# Nanobody edits against a DUF1801 domain-containing protein

Target, a DUF1801 domain-containing protein from Pseudomonadota: MMQMREILFQAANETPGVGNITECLKWGEPSYLPEKSGVGTTVRLAWKQKQPGRVSVFLHCQTNLVERIRGIYPDVFSFEGNRQLSVPVGAPLPEEELQHCFSMALTYHLRKKTG

Starting nanobody, numbered sequentially rather than by an antibody scheme: QVQLVESGGGLVQAGDSLRLSCAASGRTRGLHTMAWFRQAPGKEREFVAAINLSDGSTYYADSVRGRFTISKDNAKNTVNLRMNSLKSEDTAIYYCAAIKFGLDLDITDSKFLWYWGQGTQVTVSS

Predicted complex (target, then binder):
């Protein structure tokens, strides 16, 4: 059995260059960021009472990650605004697609660093 | 989860040609780029060539441009490296490498490749 949080840590462990992840809680919701600066961007997981039966992933609003993910996986996730994607809790998780999305966020600042 | 197997290495004379192949197996869904790296005795592993599996774009190190050609087999997750006009300095262990997903990382830097084969020896005698 795999949970959203376990998929995030698997992505971090398998993706070279990411390193250690810092977990921080804000109002009971965990946020994740690579410990090293200049590597990735924040991923927040949410289990809100107002959206029972869904798990949401929030990405940093100053990135284009949600737009990119919508272009790659238009039929896999539900999308809301430029920060949020979600999946239903009662169905099997789309593990490879989630791993891809987490890897994109965790390596966000490693992309094409040209001088 | 992805296994890469190189083949085609061997001993050849300078000026000869050689063809390396790399077959990917296992959970290959999402493979984006396959690449060749090489490592000569006492040297760092260096980039040789790469191919984007979706659009066929190719990239070469300056030391092999014009002599080596990377290509893919559209029916299989197989990549070939045709090496022409081999020189003694091409002697190395050649490694196949791969990454899933288009993460826009610098694939010429070996630390960003996720999967690696065991390598195949190419020896070029003068």
């Amino acid at each position: 059995m795999m949970q959203m949080r376990e998929i995030l840590f698997q992505a971090a462990n398998e993706t070279p260059g990411v390193g250690n992840i810092t977990e921080c809680l804000k109002w009971g919701e965990p946020s994740y960021l690579p410990e090293k600066s200049g590597v990735g961007t924040t991923v927040r997981l949410a289990w809100k009472q107002k959206q029972p039966g869904r798990v949401s992933v929030f990405l940093h609003c100053q990135t284009n990650l949600v737009e990119r993910i919508r272009g790659i996986y238009p039929d896999v996730f539900s999308f809301e605004g430029n920060r949020q994607l979600s999946v239903p809790v009662g169905a099997p998780l789309p593990e490879e697609e989630l791993q891809h999305c987490f890897s994109m966020a965790l390596t966000y600042h490693l992309r094409k660093k040209t001088g | 989860q992805v296994q890469l197997v190189e083949s085609g290495g061997g001993l050849v004379q300078a000026g000869d040609s050689l063809r390396l192949s790399c077959a990917a197996s296992g959970r290959t869904r999402g493979l984006h780029t396959m690449a060749w790296f090489r490592q000569a005795p006492g040297k760092e592993r260096e980039f040789v060539a790469a191919i984007n599996l979706s659009d066929g774009s190719t990239y070469y190190a300056d030391s092999v441009r014009g002599r080596f050609t990377i290509s893919k087999d559209n029916a299989k997750n197989t990549v070939n490296l045709r090496m022409n006009s081999l020189k003694s300095e091409d002697t190395a262990i050649y490694y196949c490498a791969a990454i899933k997903f288009g993460l826009d990382l610098d694939i010429t830097d070996s630390k960003f490749l996720w999967y690696w084969g065991q390598g195949t020896q190419v020896t070029v005698s003068s």

All structures and binding outcomes here are computed predictions, not measurements.

## L103Y

The L103Y variant's predicted affinity fell below that of the running best, the starting design. Neither leucine nor the larger, more polar tyrosine at this CDR3 position gave a reliable pose, so contacts could not explain the drop.

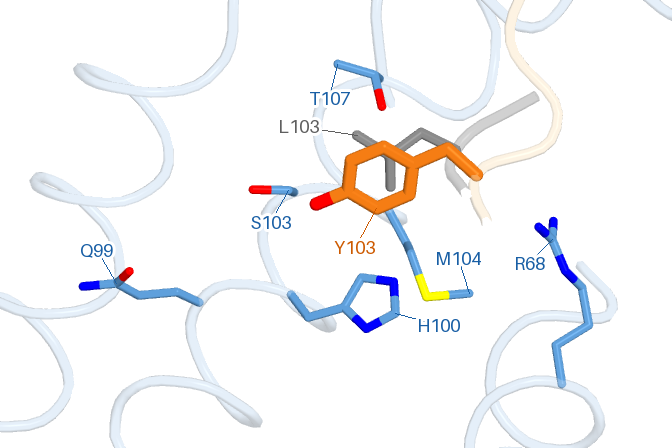
L103Y near target Q99, H100, S103 and M104, with the old side chain gray, the new one orange and target residues blue. Each close-up shows one of several predicted models, with close polar atoms joined by dashes; the description keeps to bonds found in a majority of the models.

## L105V/W114L

When introduced into the binder, L105V/W114L impaired predicted binding. Both edits shrank hydrophobic side chains in CDR3, but the binder's placement remained uncertain and neither could be singled out.

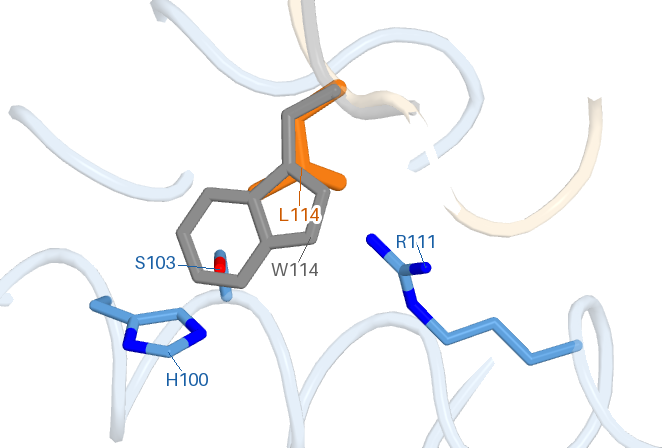
W114L near target H100, S103 and R111, with the old binder overlaid on the new pose.

## F101H

With F101H as the challenger, the running best remained the better predicted binder. A smaller, polar ring replaced the CDR3 phenylalanine, and again there were no trustworthy contacts to interpret.

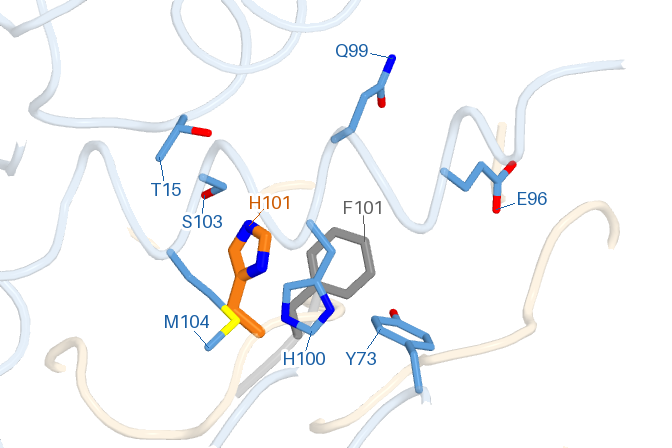
F101H near target E96, Q99 and H100.

## L113G

Introducing L113G decreased predicted affinity. Glycine removed a CDR3 side chain and may have loosened the loop, though neither version was placed well enough to tell.

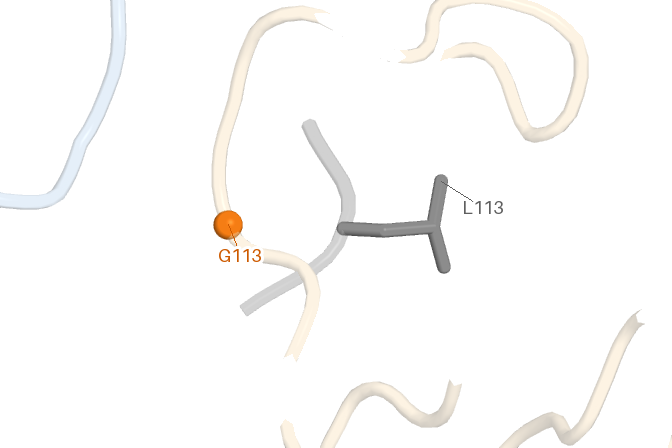
L113G, with the old binder overlaid on the new pose and no target residue close enough to draw.

## F101G/L105K

F101G/L105K counted as a loser for predicted binding. CDR3 gave up an aromatic ring and traded a leucine for a positive charge, without settling on the target. The starting design remained the running best.

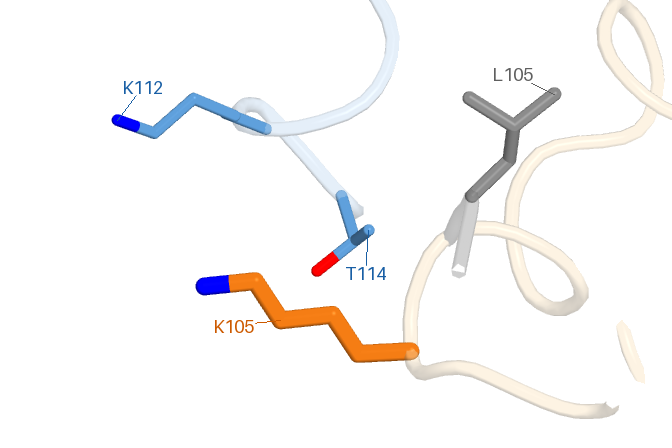
L105K near target K112 and T114, with the old binder overlaid on the new pose.

## G30F

The G30F variant showed far better predicted binding and became the running best. Where the glycine version had no reliable pose, the new CDR1 phenylalanine lay against target Y73, in a loop, and the helical E96 and E97. A broad ring can cover both a tyrosine and the carbon stems of glutamates, which probably anchored the binder.

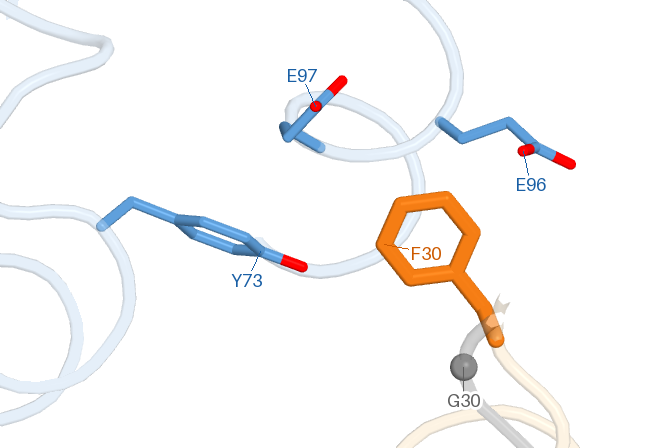
G30F beside target Y73, E96 and E97.

## F30V/K100P

The F30V/K100P variant's predicted affinity sank far below the running best, and its pose became uncertain. Binder F30 had covered target Y73, E96 and E97, while K100 in CDR3 had formed a salt bridge with target E96. Valine has less reach, and proline lacks the charge and constrains the backbone, so either edit could have been responsible.

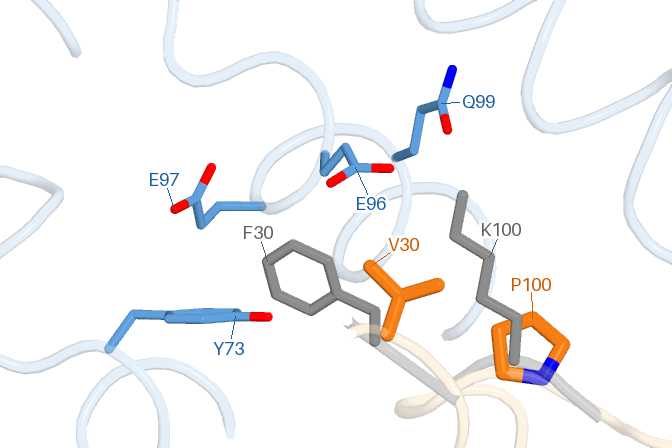
F30V/K100P overlaid on the earlier design's pose, near target Y73, E96, E97 and Q99.

## L105F/D106S

Once in the binder, L105F/D106S greatly impaired predicted binding. In CDR3, F105 kept the leucine's contacts with target T107 and L110 and added R111, but S106 lost the aspartate's contact with target K112. Binder F112 reached target T114, while binder F30 left target Y73 and binder L103 left target S103 and M104. The bulkier ring may have displaced the binder, or the missing acid may have mattered.

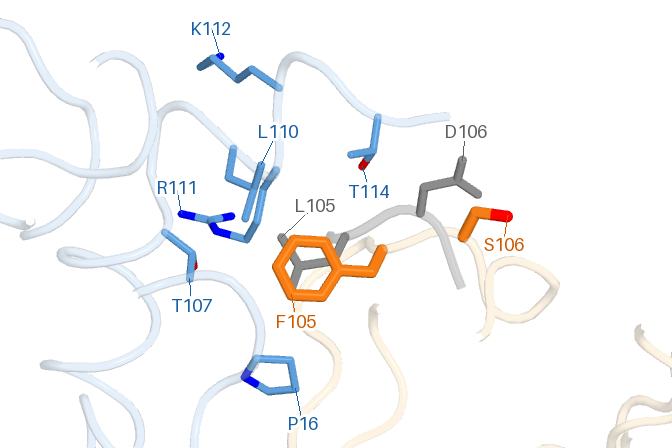
L105F/D106S near target T107, L110, R111 and K112.

## F30H/K111L

Against F30H/K111L, the running best was predicted to bind far better. The variant had no dependable pose. Binder K111 in CDR3 had only grazed target P16, whereas binder F30 had rested on target Y73, E96 and E97. That made the smaller, polar histidine the likelier cause, though it was not tested alone.

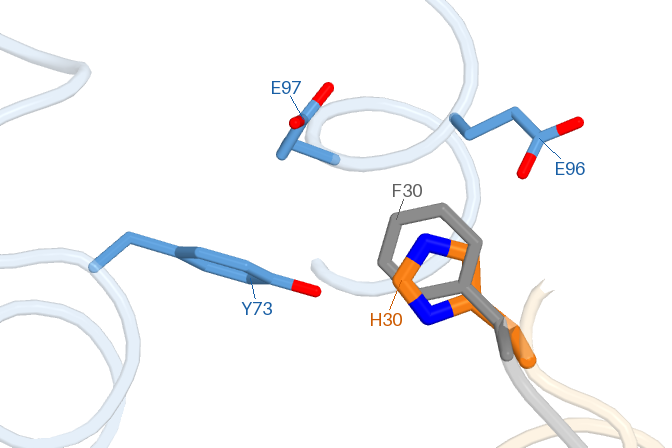
F30H with target Y73, E96 and E97.

## F101Y/D104E

Introducing F101Y/D104E increased predicted affinity, and both CDR3 edits joined G30F in the running best. Y101 kept the phenylalanine's packing against target Q99 and H100 and added hydrogen bonds to Q99 and the backbone of E96. E104 retained the aspartate's salt bridge with target R68, its packing against R111 and its backbone hydrogen bond with K112. It also formed a salt bridge with R111, plausibly through its longer reach. Both edits added polar contacts while preserving old ones, and their shares of the gain were not separated.

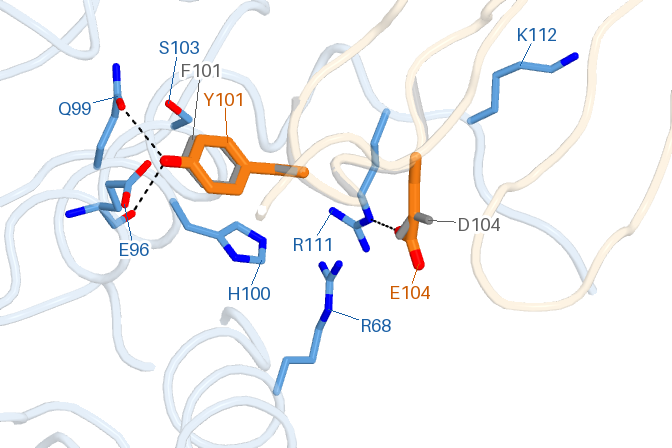
F101Y/D104E among target R68, E96, Q99, H100, R111 and K112.

## L105Q

L105Q counted as a heavy loser for predicted binding. The leucine had nestled against T107 and L110 on a target helix, whereas glutamine found no lasting partner, suggesting that this patch favors a nonpolar side chain.

Nearby, binder Y101 lost its hydrogen bond to target Q99, binder L103 left target S103, and binder E104 stopped packing against target R111. A hydrogen bond from the binder's Q1 backbone to target E14 and a salt bridge from binder R27 to target E95 did not compensate.

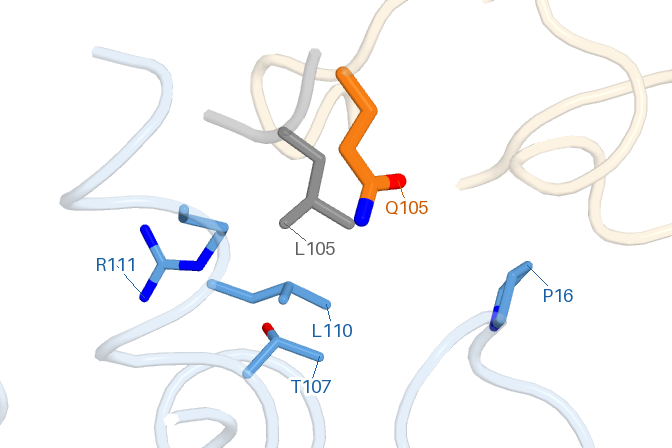
L105Q near target T107, L110 and R111.

## L105Q/L113V

The L105Q/L113V variant showed far poorer predicted binding. Binder Q105 again lost the packing against target T107 and L110, and binder Y101 lost its hydrogen bond to target Q99. Binder V113 only brushed target P16, as leucine had. Since L105Q alone had caused a large drop, it probably explained this one.

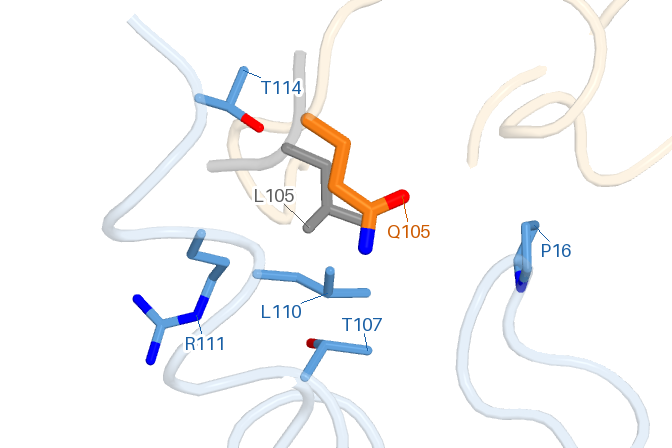
L105Q near target T107, L110, R111 and T114.

## D106E/F112L

The D106E/F112L variant's predicted affinity dropped far below the running best, and its placement became unreliable. Binder D106 had packed against target K112 and formed a salt bridge with it, while binder F112 in CDR3 had leaned on target L110. Both edits preserved chemical character, so side-chain length or shape probably mattered at one or both positions.

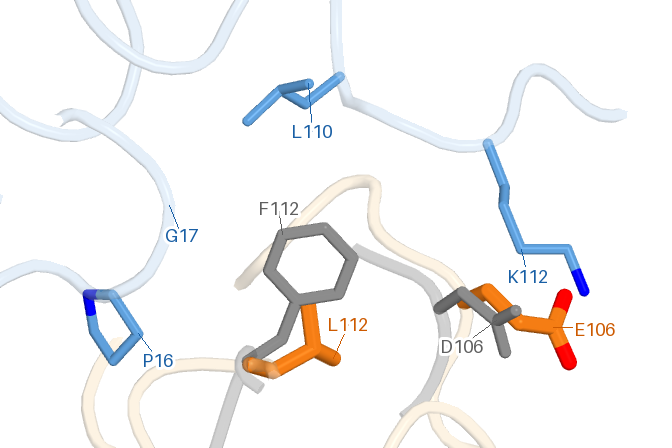
D106E/F112L overlaid on the earlier design's pose, near target P16, L110 and K112.

## R27N/L105Q

In this binder, R27N/L105Q severely impaired predicted binding. In CDR1, R27's faint contact with target E96 disappeared with asparagine. Binder Q105 lay against target R111 instead of T107 and L110. Binder R29 gained a salt bridge with target E96, but binder F30 left target Y73 and binder E104 lost its packing and salt bridge with target R111. L105Q could account for the drop, leaving the effect of R27N unclear.

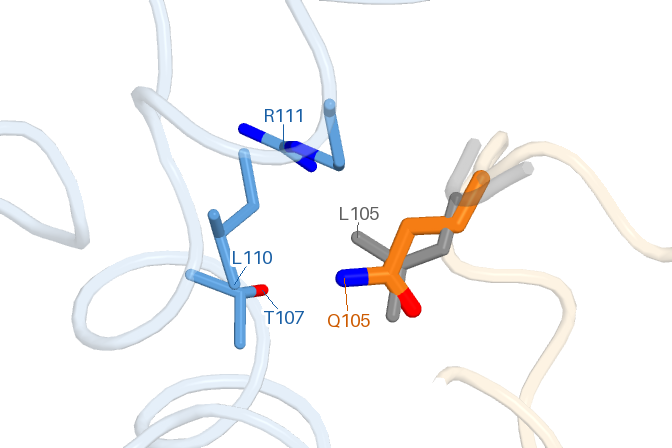
L105Q beside target T107, L110 and R111.

## Y101Q/W114Y

Compared with Y101Q/W114Y, the running best was by far the better predicted binder. Binder Y114 kept the tryptophan's contacts with target E14, T15 and P16. Binder Q101 gave up the tyrosine's packing and hydrogen bonds around target E96, Q99 and H100, instead touching I72 and forming a backbone hydrogen bond to H100.

The pose shifted. Binder Q1 and R27 gained contacts at target E96 and E97, while binder F30 lost both residues and binder R29 lost its salt bridge with E97. Losing the ring at 101 seemed the likelier cause, though the edits were not separated.

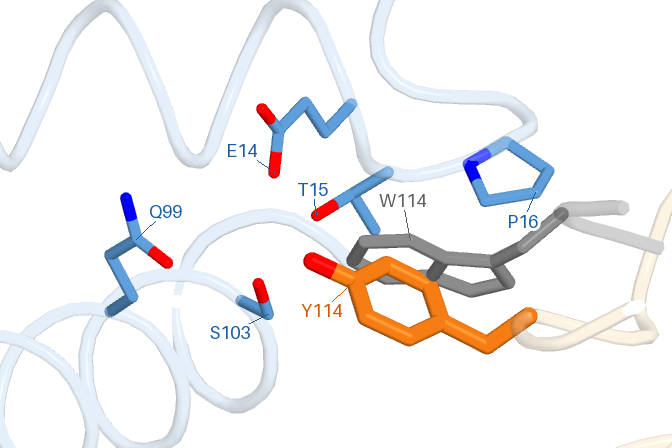
W114Y near target E14, T15 and P16.

## G102N/L113V

Introducing G102N/L113V increased predicted affinity, and both edits were kept. Their own contacts did not explain the gain: binder N102 only skimmed target R68 and H100, and binder V113 only skimmed target P16, like the residues they replaced. Elsewhere, binder Y101 added a hydrogen bond to target E96 and binder L105 reached target R111, while binder R29 lost its salt bridge with target E97. A small adjustment of CDR3 may have been responsible.

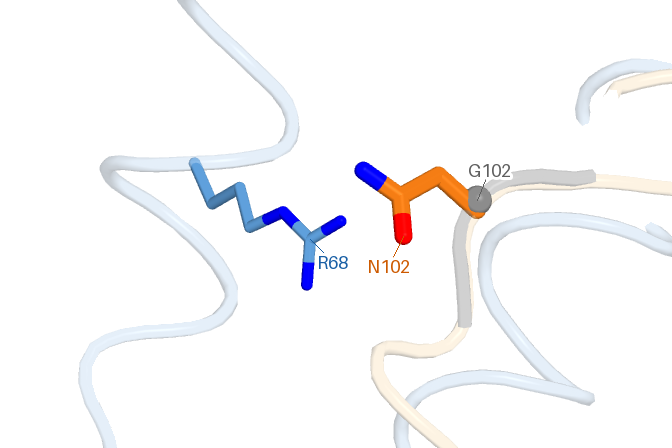
G102N near target R68.

## The resulting design

The overall best design carried G30F/F101Y/G102N/D104E/L113V. It was predicted to bind far better than the start, with a confidently modelled interface.

Its sequence: QVQLVESGGGLVQAGDSLRLSCAASGRTRFLHTMAWFRQAPGKEREFVAAINLSDGSTYYADSVRGRFTISKDNAKNTVNLRMNSLKSEDTAIYYCAAIKYNLELDITDSKFVWYWGQGTQVTVSS

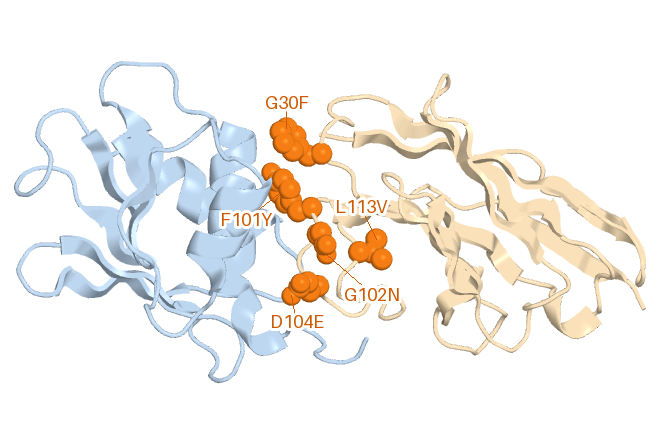
The whole final complex, with the target pale blue, the binder pale orange and side chains that differ from the start as orange spheres.

## What the predictions favor for this target

The predictions favored aromatic anchors flanked by complementary charges. Phenylalanine at binder position 30, covering target Y73, E96 and E97, gave the clearest single gain. Tyrosine at binder 101 combined packing against target Q99 and H100 with hydrogen bonds to E96 and Q99. Binder R27 and K100 supplied positive charge for target E96, while the binder's acidic E104 paired with target R68 and R111, and its D106 with target K112.

Nonpolar side chains carried the rest: binder L103 on target S103 and M104, binder L105 on target T107, L110 and R111, binder F112 on target L110, and binder W114 on target E14, T15 and P16. Binder positions 102 and 113 were peripheral and accepted asparagine and valine.

The clearest thing to avoid was glutamine at binder 105. The predictions also disfavored variants that replaced the binder's F30, K100, Y101, D106, F112 or W114, even conservatively, although that evidence came from paired edits.